# Mutational analysis of a minibinder against a DUF3320 domain-containing protein

The helical site on this DUF3320 domain-containing protein from Mycobacteriaceae mixes hydrophobic side chains with acidic and basic ones. A binder must cover the former without stranding the latter away from water or a polar partner.

Target sequence: MIGSISVLDEIHTSYNRAHVVKIVESIIDAEGPVHRDRLAKLVAGAFSLGKVSESRKRAIQQVVPAEYSRADDREFYWPNGVHPGTWRTVRTSNRGEGRPIGEISLVEIGNAMRVAAEQTGGSAVDDLKREAMNLLGMTRMGSAVTLRLDQALERALAVGVLRQQPSGIFVVGSA

Starting 65-residue minibinder: MIVTDSRDLSEADKRALIAELERRYPPFAEVSAQVELEETLRMAFGIAKASGRPLDLDEVRRAAR

Each round mutated the binder, starting from the best design so far. All structures and outcomes were computed rather than measured, and are plausible but unverified predictions.

## Round 1: Tyr25→Gly + Pro27→Leu

Binder loop residue Tyr25 lay against target Ser26, Ile27, Ala30 and Glu31, hydrogen-bonding to the glutamate. Binder Pro27, in helix 2, touched target Ser26 and Asp29. With both mutations in place, the binder was predicted to greatly underperform the starting design. No reliable binding mode emerged. Losing the ring was a likely cause, although neither mutation was isolated.

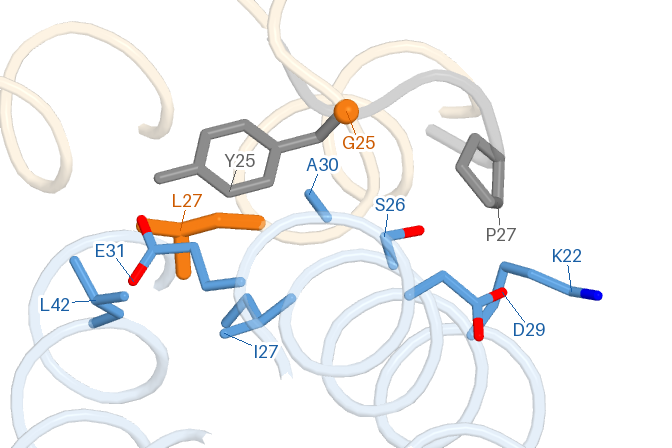
Tyr25→Gly + Pro27→Leu overlaid on the earlier pose, with old side chains gray, new ones orange and target residues, including Ser26, Asp29 and Glu31, blue. The close-ups each come from a single predicted structure, whose polar contacts are dashed; a bond that most other predictions lack is treated as absent in the text.

## Round 2: Ala50→Thr

Binder Ala50, in helix 3, rested against target Lys41 and Leu42. Were threonine adopted, the target was expected to be held more weakly. The binder's placement became uncertain; a β-branched residue may have suited this helical position poorly.

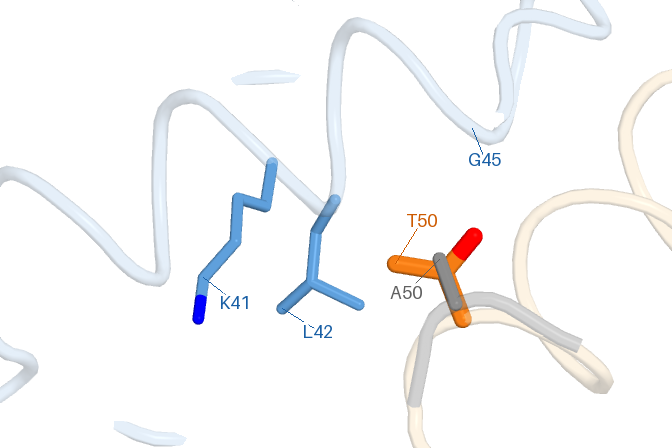
Ala50→Thr beside target Lys41, Leu42 and Gly45.

## Round 3: Gly46→Phe

Binder Gly46, in helix 3, grazed target Gly45 and Ala46. Owing to the mutation, the modelled complex weakened greatly. It had no dependable geometry, suggesting that the helices passed too closely to admit a ring.

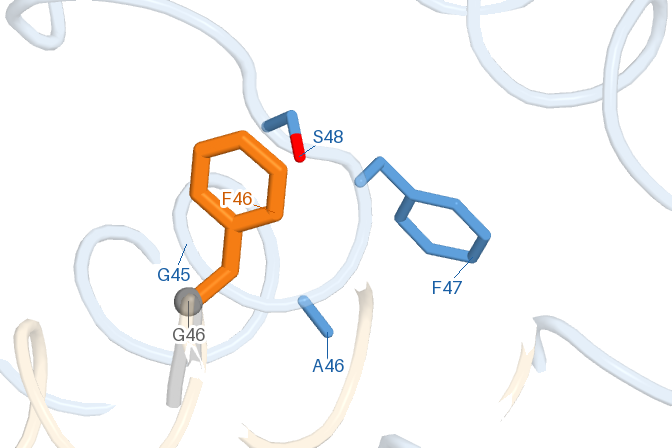
Gly46→Phe overlaid on the earlier pose, near target Gly45, Ala46, Phe47 and Ser48.

## Round 4: Met43→Val

From helix 3, binder Met43 reached target Tyr15 and Ile23. The valine variant showed much poorer predicted binding. It could not be placed reliably, and the short, branched side chain probably lacked methionine's reach.

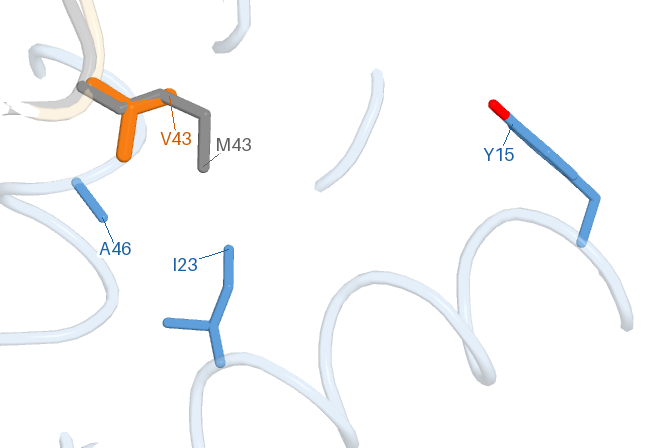
Met43→Val with target Tyr15, Ile23 and Ala46.

## Round 5: Met43→Phe

Phenylalanine was evaluated in place of the same methionine, which contacted target Tyr15 and Ile23, and the prediction was strongly unfavorable. The pose was again unresolved. Together with valine, this suggested that hydrophobicity was insufficient without a flexible, unbranched chain.

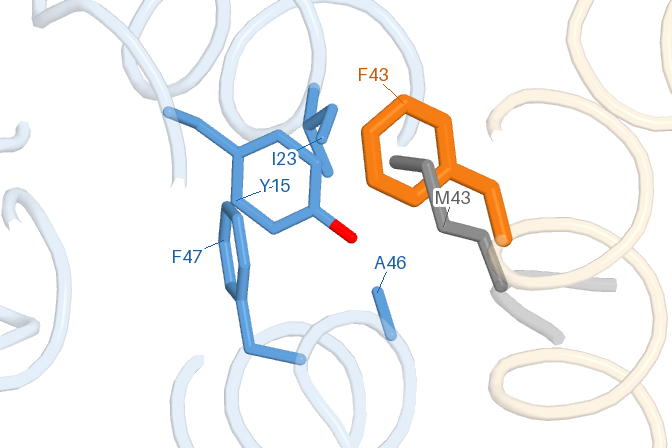
Met43→Phe with target Tyr15, Ile23, Ala46 and Phe47.

## Round 6: Arg24→His

Binder Arg24, in helix 1, only brushed target Ala30. Computationally, the histidine variant bound unfavorably compared with the best design so far. Its position was uncertain, and so marginal a contact did not explain the loss.

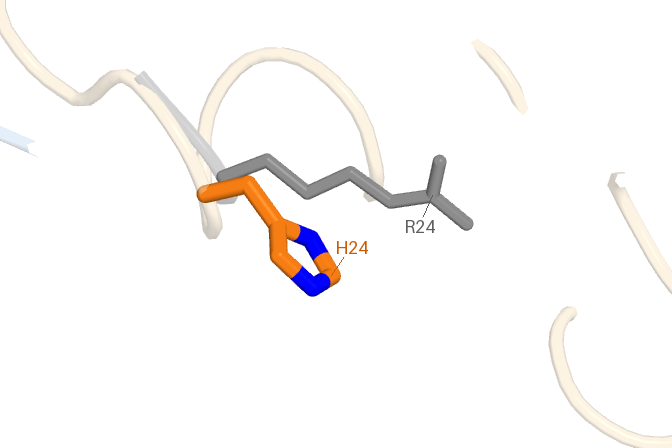
Arg24→His, with no target residue near enough to draw.

## Round 7: Ile47→Leu

Binder Ile47, in helix 3, contacted target Ala46. With leucine in place, the binder was predicted to far outperform the best design so far, and the mutation was carried forward.

Leucine reached target Leu42 as well as Ala46. Binder Met43 gained contact with target Ala46, and binder Ala50 formed a backbone hydrogen bond with target Lys41, although binder Glu39 lost its contacts with target Tyr15. Moving the branch one carbon outward probably seated the helix better.

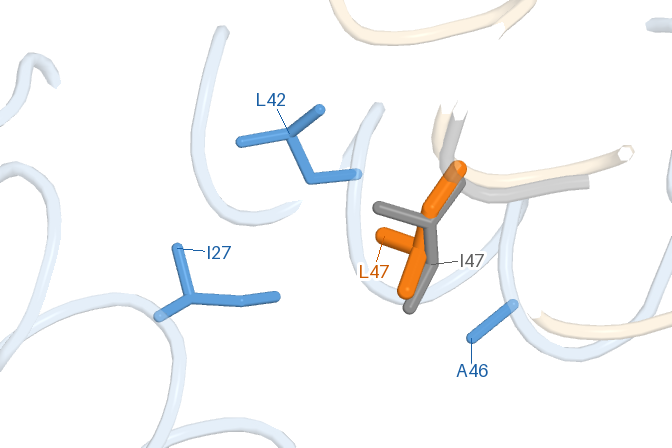
Ile47→Leu among target Ile27, Leu42 and Ala46.

## Round 8: Ala50→Gln

Binder Ala50 touched target Lys41 and Leu42, with a backbone hydrogen bond to the lysine. Adopting glutamine was expected to loosen the hold on the target. Glutamine additionally touched target Gly45 and hydrogen-bonded to the backbone of target Leu49 and Gly50, but the bond to the lysine disappeared. The additions may not have repaid the cost of immobilizing and desolvating an amide.

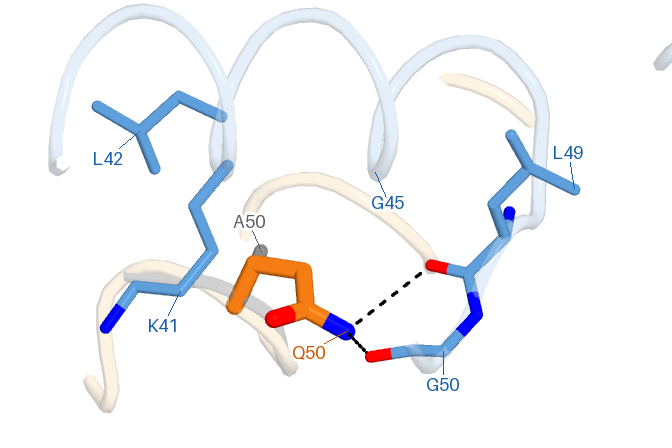
Ala50→Gln with target Lys41, Leu42, Gly45, Leu49 and Gly50.

## Round 9: Arg42→Ser + Arg53→Tyr

Binder Arg42, in helix 3, skimmed target Ser48, while binder loop residue Arg53 formed a salt bridge with target Glu31. Owing to the pair, the modelled complex weakened. Serine kept the glancing contact, tyrosine found no steady partner, and binder Met43 left target Ala46. The missing salt bridge was a plausible cause, though untested alone.

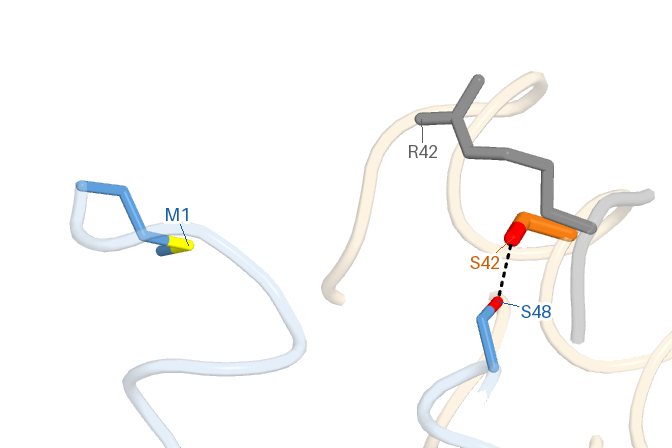
Arg42→Ser near target Met1 and Ser48.

## Round 10: Tyr25→Leu + Leu47→Asn

Binder Tyr25 covered target Ser26, Ile27, Ala30 and Glu31, and binder Leu47 met target Leu42 and Ala46. The double variant showed far poorer predicted binding. No trustworthy pose remained. Removing the phenol ring and placing an amide against nonpolar surface could both have contributed.

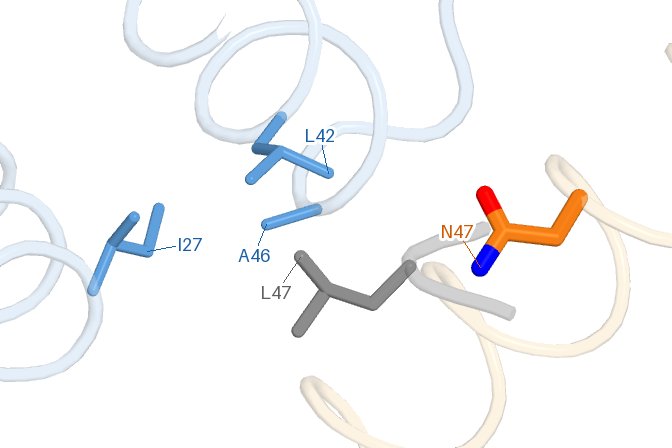
Leu47→Asn overlaid on the earlier pose, among target Ile27, Leu42 and Ala46.

## Round 11: Tyr25→His

Histidine was evaluated in place of binder Tyr25, the hydrogen-bond partner of target Glu31, and the computed verdict was strongly unfavorable. The binding mode was undefined. The smaller ring probably could not both cover the target helix and reach the glutamate.

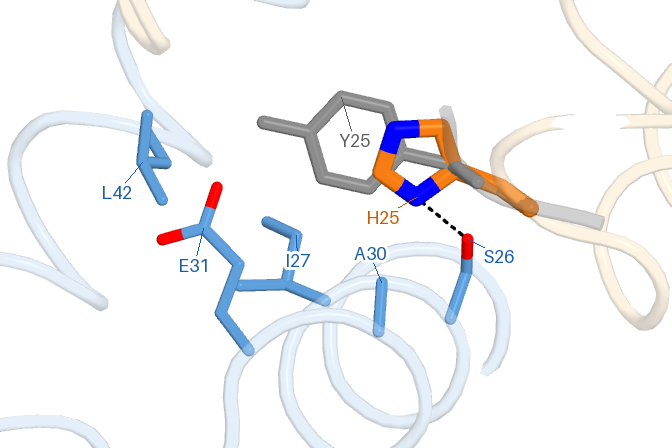
Tyr25→His with target Ser26, Ile27, Ala30 and Glu31.

## Round 12: Gln34→Glu

Binder Gln34, in helix 2, had initially touched target His19 but by now had no steady contact. Computationally, the glutamate variant bound favorably compared with the best design so far, and was retained.

Glutamate hydrogen-bonded to target His19, and binder Glu39 regained target Tyr15, while binder Pro27 lost target Asp29. A carboxylate plausibly suited the surface formed by target His19 and the nearby basic Lys22.

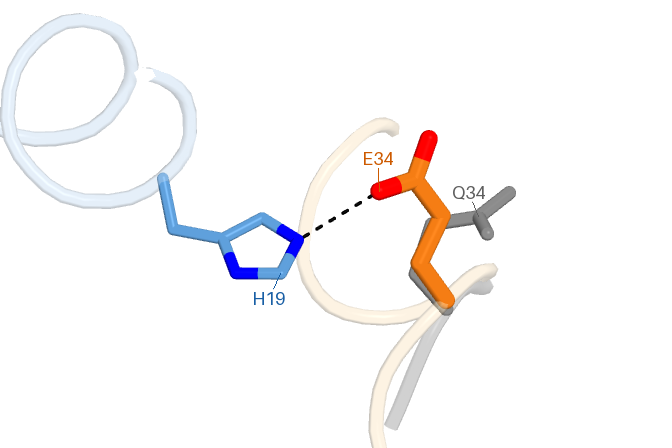
Gln34→Glu beside target His19.

## Round 13: Glu39→Lys + Gly46→Ala

In binder helix 3, Glu39 leaned on and hydrogen-bonded to target Tyr15, while Gly46 lightly touched target Gly45 and Ala46. With both mutations in place, the binder was predicted to fall far below the best design so far. Its placement was unreliable. Losing a hydrogen-bond acceptor, crowding by the added methyl group, or both may have been responsible.

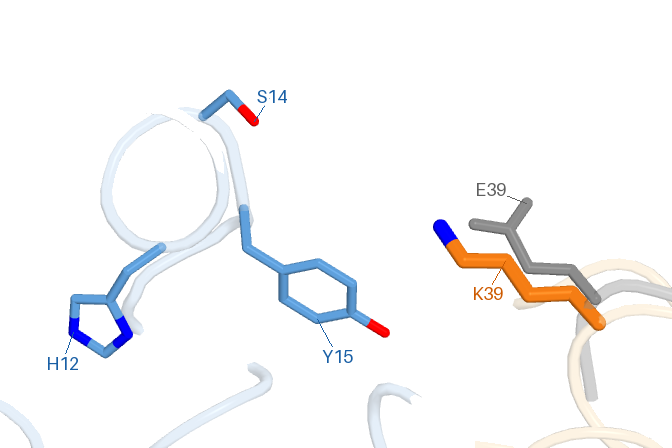
Glu39→Lys near target His12, Ser14 and Tyr15.

## Round 14: Ala16→Leu + Val60→Ala

Binder Ala16 and Val60, in helices 1 and 4, had no lasting target contacts. On adoption of the pair, the target was expected to be held more tightly, and both mutations were kept. Neither new residue engaged the target, but binder Leu47 gained target Ile27. Altered packing within the binder was a possible explanation, with each mutation's share unknown.

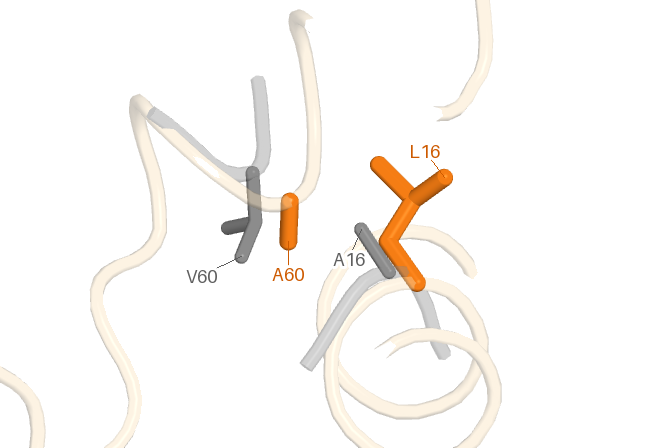
Ala16→Leu + Val60→Ala, with no target residue near enough to draw.

## Round 15: Arg24→Lys

Binder Arg24 still only brushed target Ala30. Owing to the change to lysine, the modelled complex weakened greatly. That faint contact persisted, but packing was lost between binder Tyr25 and target Glu31, and between binder Leu47 and target Ile27. Since histidine also fared poorly, arginine may have supported the interface indirectly, in a way that charge alone could not.

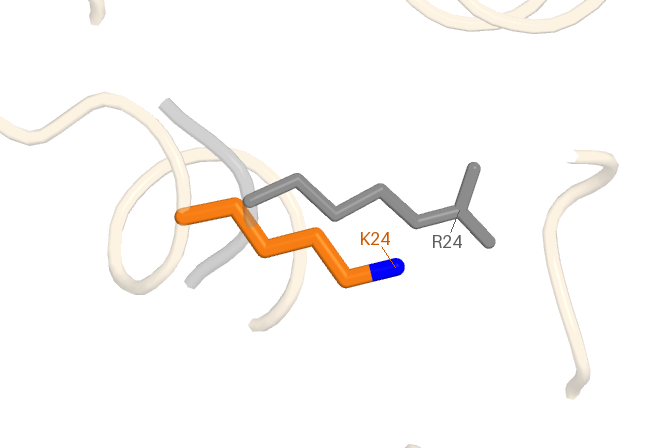
Arg24→Lys, with no target residue close enough to show.

## Round 16: Phe28→Tyr

Binder Phe28, in helix 2, pressed against target Ile23 and made a backbone hydrogen bond with target Ser26. The tyrosine variant showed poorer predicted binding. Both contacts survived, and binder Val31 gained target Tyr15 and His19, but binder Glu39 and Leu47 lost target His12 and Ile27, respectively. Accommodating the hydroxyl may have shifted the binder.

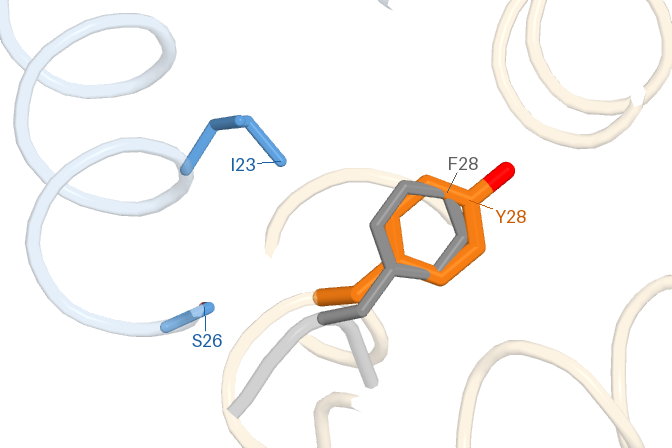
Phe28→Tyr beside target Ile23 and Ser26.

## Round 17: Gly46→Tyr

Tyrosine was evaluated in place of binder Gly46, which grazed target Gly45 and Ala46, and the prediction was strongly unfavorable. As with phenylalanine, no credible arrangement emerged, again suggesting too little room.

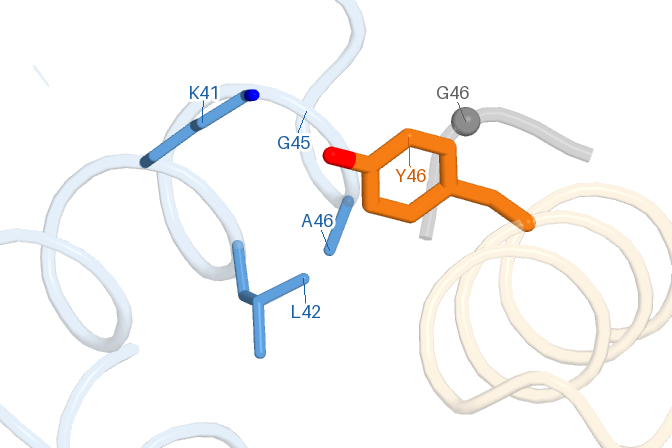
Gly46→Tyr with target Lys41, Leu42, Gly45 and Ala46.

## Round 18: Tyr25→Leu

Binder Tyr25 still spanned target Ser26, Ile27, Ala30 and Glu31. Computationally, the leucine variant bound very unfavorably compared with the best design so far. Its pose was indeterminate even with binder Leu47 intact, implying that an aliphatic group could not replace the ring and hydroxyl.

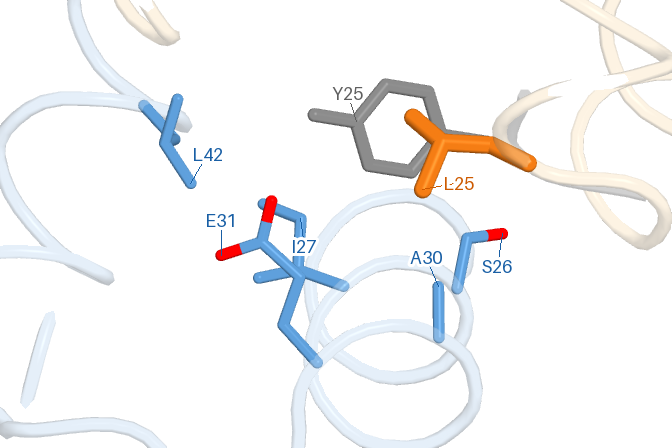
Tyr25→Leu with target Ser26, Ile27, Ala30 and Glu31.

## Round 19: Asp8→Gly + Pro27→Lys

Binder loop residue Asp8 had no steady target contact, and binder Pro27 touched target Ser26. With both mutations in place, the binder was predicted to outperform the best design so far, and both were retained.

Glycine stayed unengaged. Lysine contacted target Ser26 and Asp29, forming a backbone hydrogen bond with the former and a salt bridge with the latter. Binder Glu30 lost its salt bridge to target Lys22, and binder Glu39 left target His12. Lysine's charge and backbone NH, both absent in proline, plausibly helped, but the mutations were not separated.

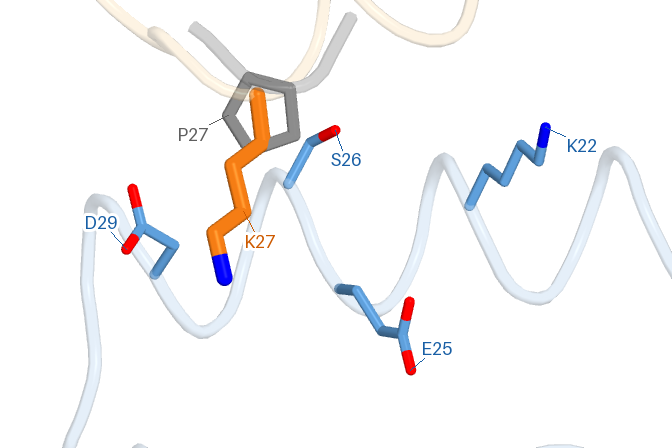
Pro27→Lys with target Lys22, Glu25, Ser26 and Asp29.

## The resulting design and the target's preferences

The best design overall carried Asp8→Gly + Ala16→Leu + Pro27→Lys + Gln34→Glu + Ile47→Leu + Val60→Ala. It was predicted to bind far better than the start, with a confidently modelled interface.

Final sequence: MIVTDSRGLSEADKRLLIAELERRYPKFAEVSAEVELEETLRMAFGLAKASGRPLDLDEARRAAR

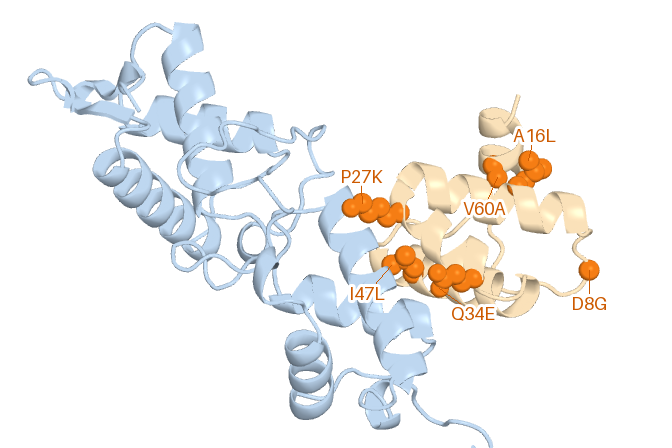
The final complex, with the target pale blue, the binder pale orange and side chains differing from the start as orange spheres.

The predictions favored a closely fitted hydrophobic center. Binder Tyr25 covered the target helix and hydrogen-bonded to its Glu31, while binder Phe28 and Val31 met target Ile23. The binder's flexible Met43 ended against target Phe47, and its Leu47 lay among target Ile27, Leu42 and Ala46. Small residues were preferred alongside: glycine at binder position 46 and alanine at 50.

Around this center, the predictions favored complementary polar groups. Binder Lys27 paired with target Asp29, binder Glu34 ultimately paired with target Lys22, and binder Ser51 made a backbone hydrogen bond with target Arg38. Binder Arg24 appeared worth keeping despite its faint contact.

Within the binder, the predictions argued against replacing Tyr25, placing rings at position 46, enlarging Ala50, adding a hydroxyl to Phe28, or exchanging Met43 for a β-branched or aromatic residue.